The starting design is a 118-residue nanobody directed at a SnoaL-like protein from Nonomuraea. Every structure and binding outcome here is a computed prediction, and none has been measured.

Target: MTTRDLFDRQLAAIAGQDLEALLAQYHDDATVVRFDRVARGPAEIRELFTAYLSAKPQVDEIVSLQVTDDVIFYNAVMTIGGNRVTTYGTLVVRDGRVWRQTAAALPVT

Starting nanobody: QVQLVEYGGGSVQAGGYLRLSCVASGSTFNIYQMGWYRQAPGKERELVASIISDGSTKYADSVKGRFTISRDNAKNTVYLQMNSLKPEDTAVYYCAAVKLFNLFDFYWGQGTQVTVSS

Predicted complex (target, then binder):
Amino acid sequence: MTTRDLFDRQLAAIAGQDLEALLAQYHDDATVVRFDRVARGPAEIRELFTAYLSAKPQVDEIVSLQVTDDVIFYNAVMTIGGNRVTTYGTLVVRDGRVWRQTAAALPVT
Amino acid sequence: QVQLVEYGGGSVQAGGYLRLSCVASGSTFNIYQMGWYRQAPGKERELVASIISDGSTKYADSVKGRFTISRDNAKNTVYLQMNSLKPEDTAVYYCAAVKLFNLFDFYWGQGTQVTVSS
Repeated sequence: MTTRDLFDRQLAAIAGQDLEALLAQYHDDATVVRFDRVARGPAEIRELFTAYLSAKPQVDEIVSLQVTDDVIFYNAVMTIGGNRVTTYGTLVVRDGRVWRQTAAALPVT
Repeated sequence: QVQLVEYGGGSVQAGGYLRLSCVASGSTFNIYQMGWYRQAPGKERELVASIISDGSTKYADSVKGRFTISRDNAKNTVYLQMNSLKPEDTAVYYCAAVKLFNLFDFYWGQGTQVTVSS
């Protein structure tokens, strides 16, 4: 499984509203960081993505995607909770799973 | 970390009205977009109405002209006035909050049931 394959699996899990598929991609020692939440480890990451998927996120367009052997940096337009947003995120991969992630979502200008 | 509690759900006959309220605690209310979402049995959760701190509102087409969202920043409360209710409005109604500068992190209330009988 390549780092690019992991990104594609992220997109598929979001599209399918598949919480368990999404969580399976995270390292046991993973940290997800957003502007006002930090989720450390499986229980907190489950809470974060449960709330996220309740907002019915839809990926409308991948604007930019850069992938190295262990880092993904993306810009995407999404609809989240009825809001059209521009998103940016970084995923750092370790042992085939997301180890560190940052993400931000702002209104489309 | 904001906590949301909904009030005002219940059962009414078609053509009736209800007013929902949602009280927020634990964080500064002014930085949030507030909204009402609903989920009917077997359907996906959908936006009903949202409002930001400057008073700008957004409505689903199915409720325009019948529902009014408003906010009282001094009371940390958002309201949904629901008029001319139809059986199709039957759903669990959820209050939601999301920061204007971070539209990822939705905070949800537990929901309140609205039932409109014909």

Numbering runs sequentially along each chain, without an antibody scheme. The nanobody leans mainly on CDR3, where Leu103 pairs backbone to backbone with strand residue Ala105 of the target. Its Phe104 and Phe106 lie against largely nonpolar surfaces, while Lys99 and Asp105 form salt bridges with target Asp36 and Arg34, respectively. Outside that loop, the nanobody's Gln33, Tyr37, Lys58 and Trp108 add hydrogen bonds. This design is the first baseline, the best so far against which a trial is judged.

## Trial 1: Positions 101, 105 and 106

Problem: Is F101M+D105Y+F106Q predicted to bind more strongly than the baseline?

Solution: No, far more weakly, and no reliable pose emerges. Phe101 only grazes the target, but Asp105 has a salt bridge to lose, and Phe106 covers target Ala55, Ile80 and Gly81. Removing charge at one site and adding polarity at the other may both hurt.

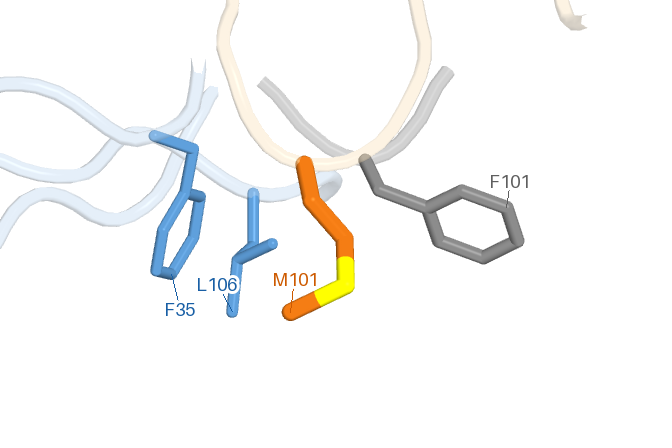
F101M laid onto the earlier pose, with the old side chain gray, the new one orange, and target Phe35 and Leu106 blue. These views use one predicted model apiece and draw its polar contacts as dashes; some don't hold up in repeat predictions, and the text doesn't count them.

## Trial 2: Positions 58, 103 and 105

Problem: Is predicted binding diminished in K58Q+L103F+D105W?

Solution: Yes, greatly, leaving the placement uncertain. In the baseline, CDR2's Lys58 hydrogen-bonds to the backbone of target Gly82, and Leu103 nestles against target Val85 and Ala105 through Pro107. The new rings may crowd the interface, and tryptophan cannot replace Asp105's charge, but no single replacement can be blamed.

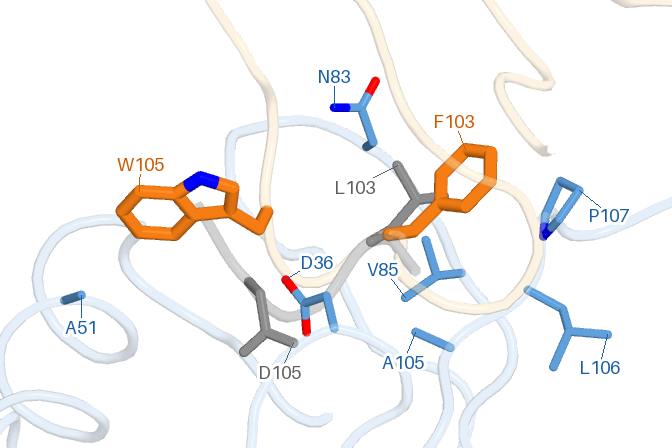
L103F and D105W, with target residues including Asp36, Val85 and Leu106.

## Trial 3: Positions 101 to 103

Problem: Does F101P+N102G+L103A improve predicted recognition of the target?

Solution: No, recognition worsens, with no dependable pose. Glycine lacks the amide with which Asn102 bonds to target Asp36, and alanine offers little of Leu103's nonpolar surface. Proline and glycine could also reshape the loop.

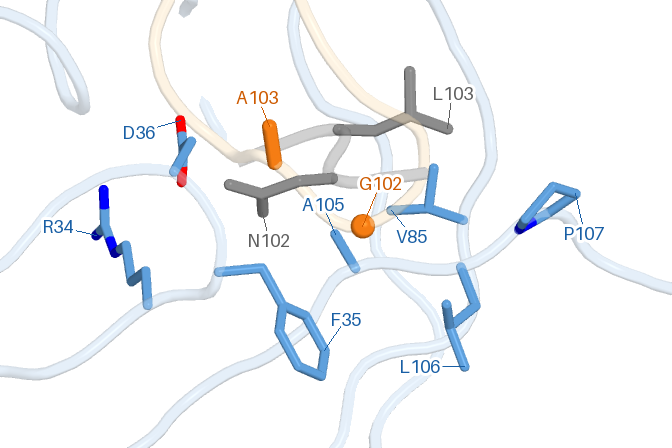
L103A and N102G near target Phe35, Asp36, Val85 and Leu106.

## Trial 4: Position 99

Problem: Is K99R expected to be a stronger binder than the baseline?

Solution: No, a much weaker one, without a settled pose. Lys99 forms a salt bridge with target Asp36, and arginine keeps the positive charge. Charge alone therefore seems insufficient; the broader guanidinium group may fit poorly.

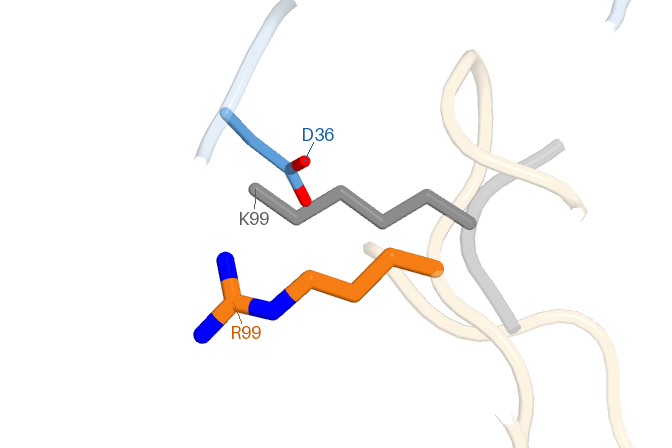
K99R beside target Asp36.

## Trial 5: Position 102

Problem: Does N102L diminish modelled binding?

Solution: Yes, sharply, and the nanobody cannot be placed reliably. Asn102 rests against target Phe35 and hydrogen-bonds to target Asp36. Leucine is similar in size but has no polar group, suggesting that this site needs hydrogen bonding.

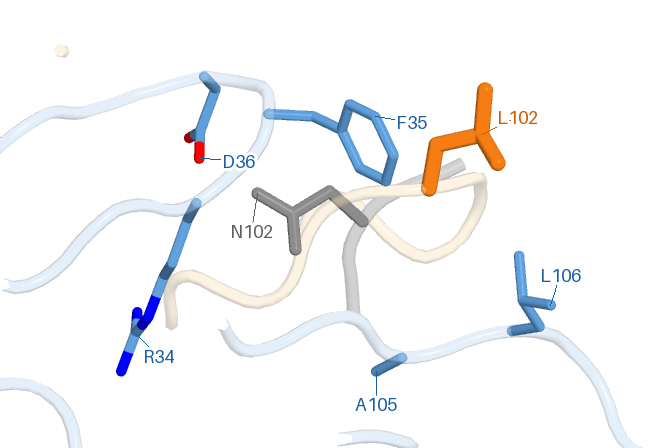
N102L near target Arg34, Phe35 and Asp36.

## Trial 6: Position 104

Problem: Does F104D confer improved recognition in the prediction?

Solution: Yes, by a large margin, and it enters the baseline. Phe104 lies against target Arg34, Tyr52, Ile80 and Ala103 through Ala105. Aspartate keeps only the Arg34, Tyr52 and Ala105 contacts, but adds a salt bridge to Arg34, which plausibly outweighs the lost packing. Framework Glu44 also comes to touch target Lys56.

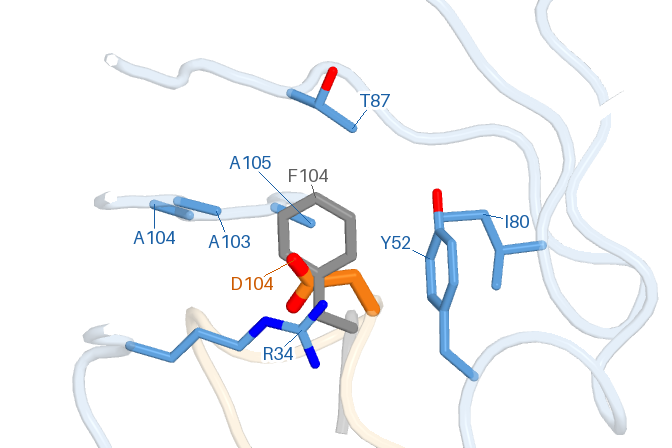
F104D among target residues including Arg34, Tyr52, Ile80 and Ala105.

## Trial 7: Position 105

Problem: Is D105N a stronger predicted binder than the baseline?

Solution: No, weaker. Asp105 now forms salt bridges with target Arg34 and Arg37, whereas asparagine makes hydrogen bonds to target Asp36 and Arg37. Since the two side chains are nearly the same shape, the charge probably matters.

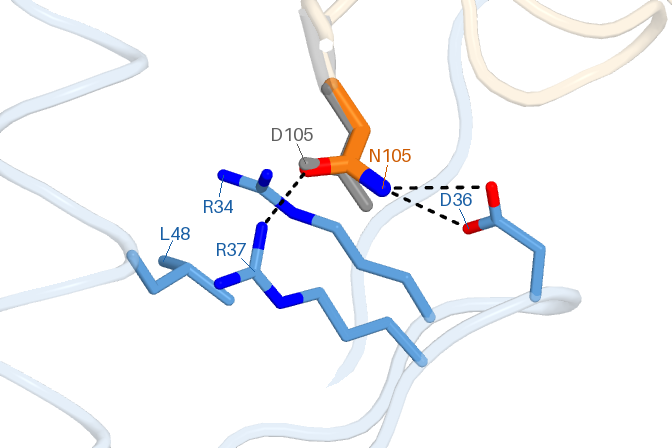
D105N near target Arg34, Asp36 and Arg37.

## Trial 8: Positions 101, 103 and 104

Problem: Is computed binding diminished in F101L+L103F+D104G?

Solution: Yes, severely, and no trustworthy pose remains. In the baseline, Phe101 and Leu103 both lie against target Leu106 and bond to the backbone of target Ala105. Glycine removes Asp104's salt bridge, a plausible cause, though the other replacements may contribute.

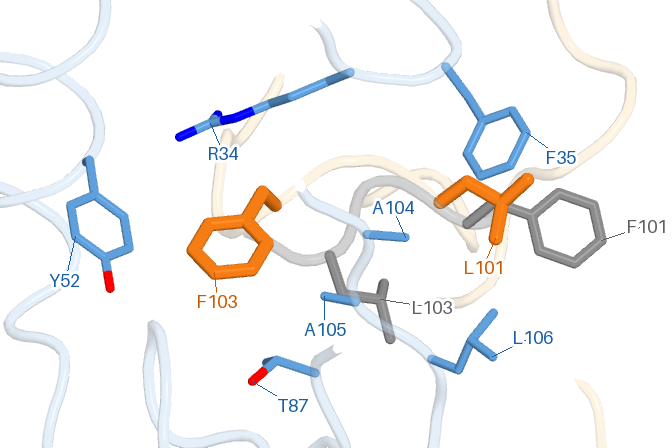
L103F and F101L near target Phe35, Ala105 and Leu106.

## Trial 9: Position 32

Problem: Does Y32R improve modelled recognition?

Solution: No, recognition worsens. CDR1's Tyr32 rests on target Pro107, which arginine hardly reaches. Aromatic rings pack well against proline, and a flexible, charged chain seems a poor substitute.

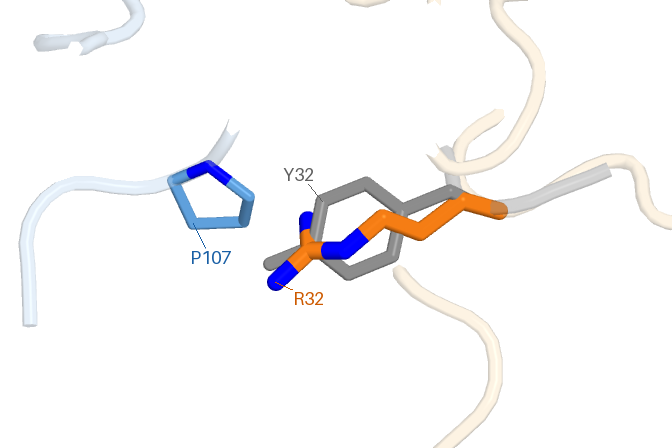
Y32R beside target Pro107.

## Trial 10: Position 103

Problem: Is L103Q predicted to bind more strongly than the baseline?

Solution: No, more weakly. Glutamine keeps leucine's packing partners and its backbone bond to target Ala105, and the nanobody's Leu100 even gains contact with target Pro107. The likely cost is placing a polar amide against a nonpolar patch.

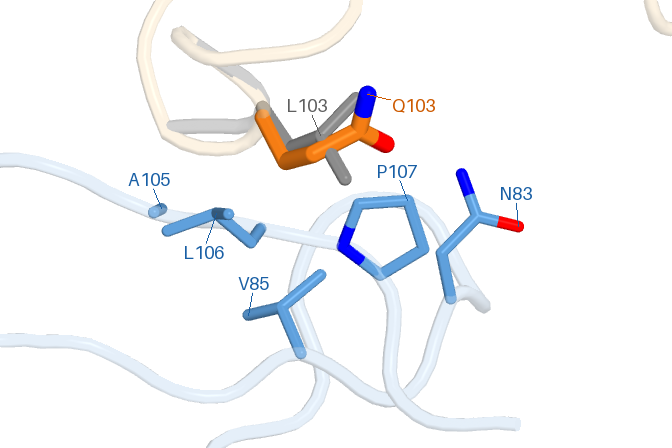
L103Q near target Val85, Ala105, Leu106 and Pro107.

## Trial 11: Position 29

Problem: Is predicted binding diminished in F29S?

Solution: No, it is enhanced, and F29S joins the baseline. Neither phenylalanine nor serine at this CDR1 position makes lasting contact with the target, and Asp105 loses its packing against target Arg34. The contacts do not explain the gain.

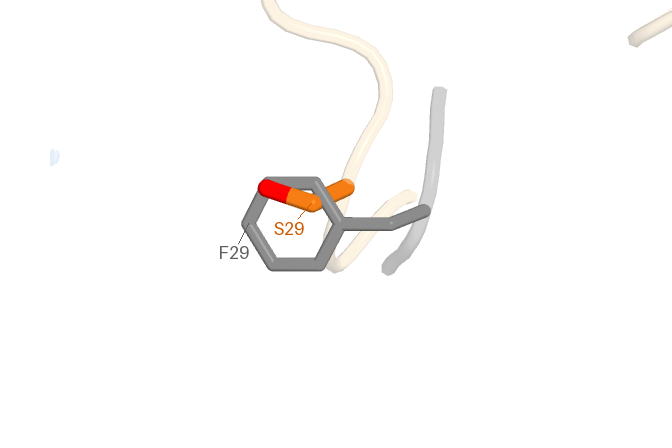
F29S, with no target residue near enough to draw.

## Trial 12: Positions 58, 103 and 107

Problem: Does K58N+L103R+Y107N confer better computed recognition?

Solution: No, recognition is far worse, and the pose is unresolved. Asparagine may be too short for Lys58's bond to target Gly82, arginine brings charge to Leu103's nonpolar patch, and Tyr107's ring no longer covers target Arg37. These effects cannot be separated here.

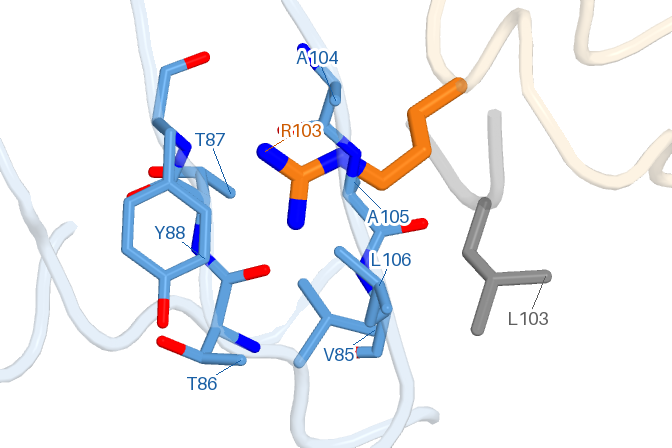
L103R laid onto the earlier pose, near target Val85, Thr87, Ala105 and Leu106.

## Trial 13: Positions 53, 101 and 107

Problem: Is S53R+F101L+Y107N expected to be a stronger binder than the baseline?

Solution: Yes, stronger, and all three replacements carry forward. Position 53 in CDR2 makes no steady contact before or after. Leu101 preserves phenylalanine's packing on target Phe35 and Leu106 and its backbone bond to target Ala105. Asn107 only brushes target Arg37, while Asp105 packs against target Arg34 again. No one replacement earns the credit.

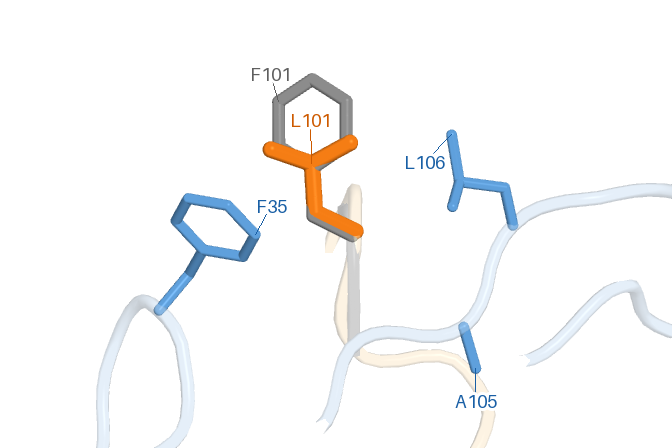
F101L near target Phe35, Ala105 and Leu106.

## Trial 14: Position 101

Problem: Does L101V diminish predicted binding?

Solution: Yes, greatly. Valine still touches target Phe35 but loses target Leu106, and the nanobody's residues 101 and 102 both lose their backbone bonds to target Ala105. Its Tyr32 and Lys99 also lose packing, though Leu100 and Asp104 gain some. A shorter side chain branched next to the backbone may disturb the loop's alignment.

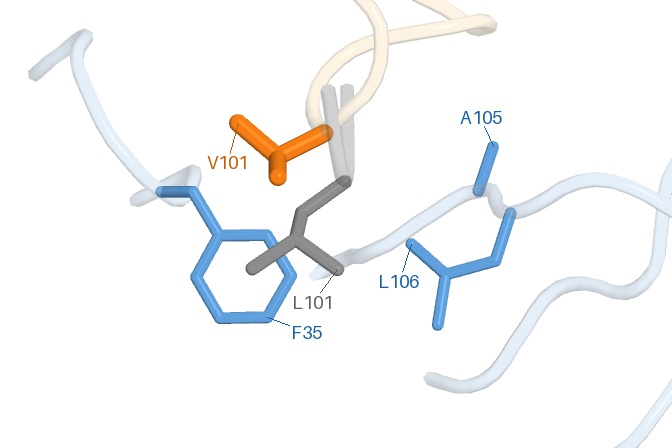
L101V near target Phe35, Ala105 and Leu106.

## Trial 15: Position 104

Problem: Does D104N improve recognition in the model?

Solution: No, recognition worsens. Asparagine still touches target Ala105, but the salt bridge to target Arg34 gives way to a backbone hydrogen bond. The nanobody's Asn102 also loses its bond to the backbone of target Phe35. Aspartate outperforms both phenylalanine and asparagine here, which points to its charge.

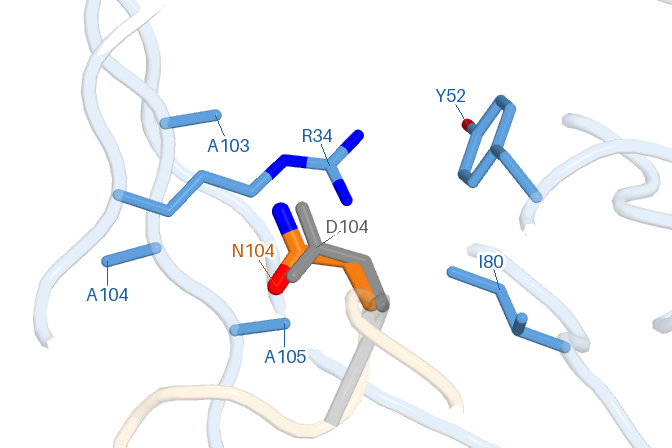
D104N near target Arg34, Tyr52 and Ala105.

## Trial 16: Position 58

Problem: Is K58Y a stronger predicted binder than the baseline?

Solution: No, far weaker. Tyrosine loses lysine's hydrogen bond to the backbone of target Gly82 and finds no steady partner. The pose shifts, and the nanobody's Tyr32, Tyr37 and Lys99 lose packing, suggesting that Lys58 helps hold its orientation.

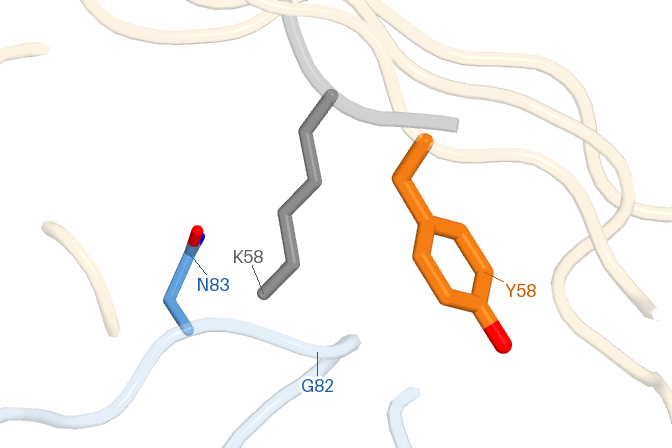
K58Y near target Gly82 and Asn83.

## What the target favors

The best design comes from trial 13 and carries F29S+S53R+F101L+F104D+Y107N. It is predicted to bind far better than the start, with a confidently modelled interface.

Final nanobody: QVQLVEYGGGSVQAGGYLRLSCVASGSTSNIYQMGWYRQAPGKERELVASIIRDGSTKYADSVKGRFTISRDNAKNTVYLQMNSLKPEDTAVYYCAAVKLLNLDDFNWGQGTQVTVSS

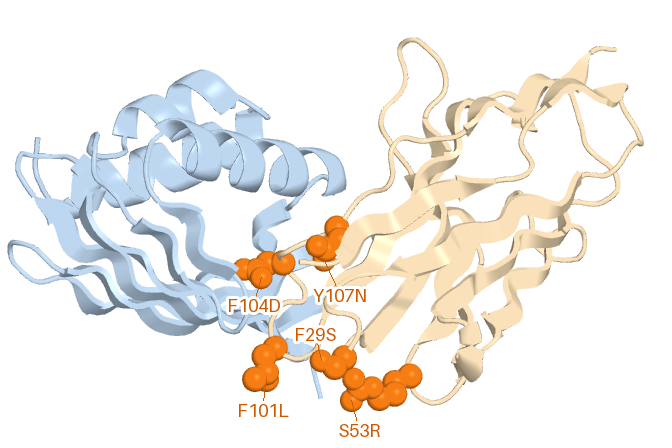
The final complex, with the target pale blue, the nanobody pale orange and the changed side chains as orange spheres.

The predictions favor a CDR3 whose residues 101 to 103 bond to the backbone of target Ala105, with leucines at 101 and 103 covering the neighboring nonpolar surface and a polar Asn102 between them. They favor aspartates at 104 and 105 facing the target's Arg34 and Arg37, and lysine at 99 for target Asp36.

Around this core, the nanobody's Lys58 reaches target Gly82 and its Tyr32 rests on target Pro107. Its Gln33, Tyr37, Phe106 and Trp108 also hold their contacts, though none is tested alone.

The predictions argue against neutralizing either aspartate, making 103 polar or 102 nonpolar, shortening 101 to valine, or putting arginine at 32 or tyrosine at 58. Even arginine for Lys99 fares badly, so this target appears to need the right shape as well as the right charge.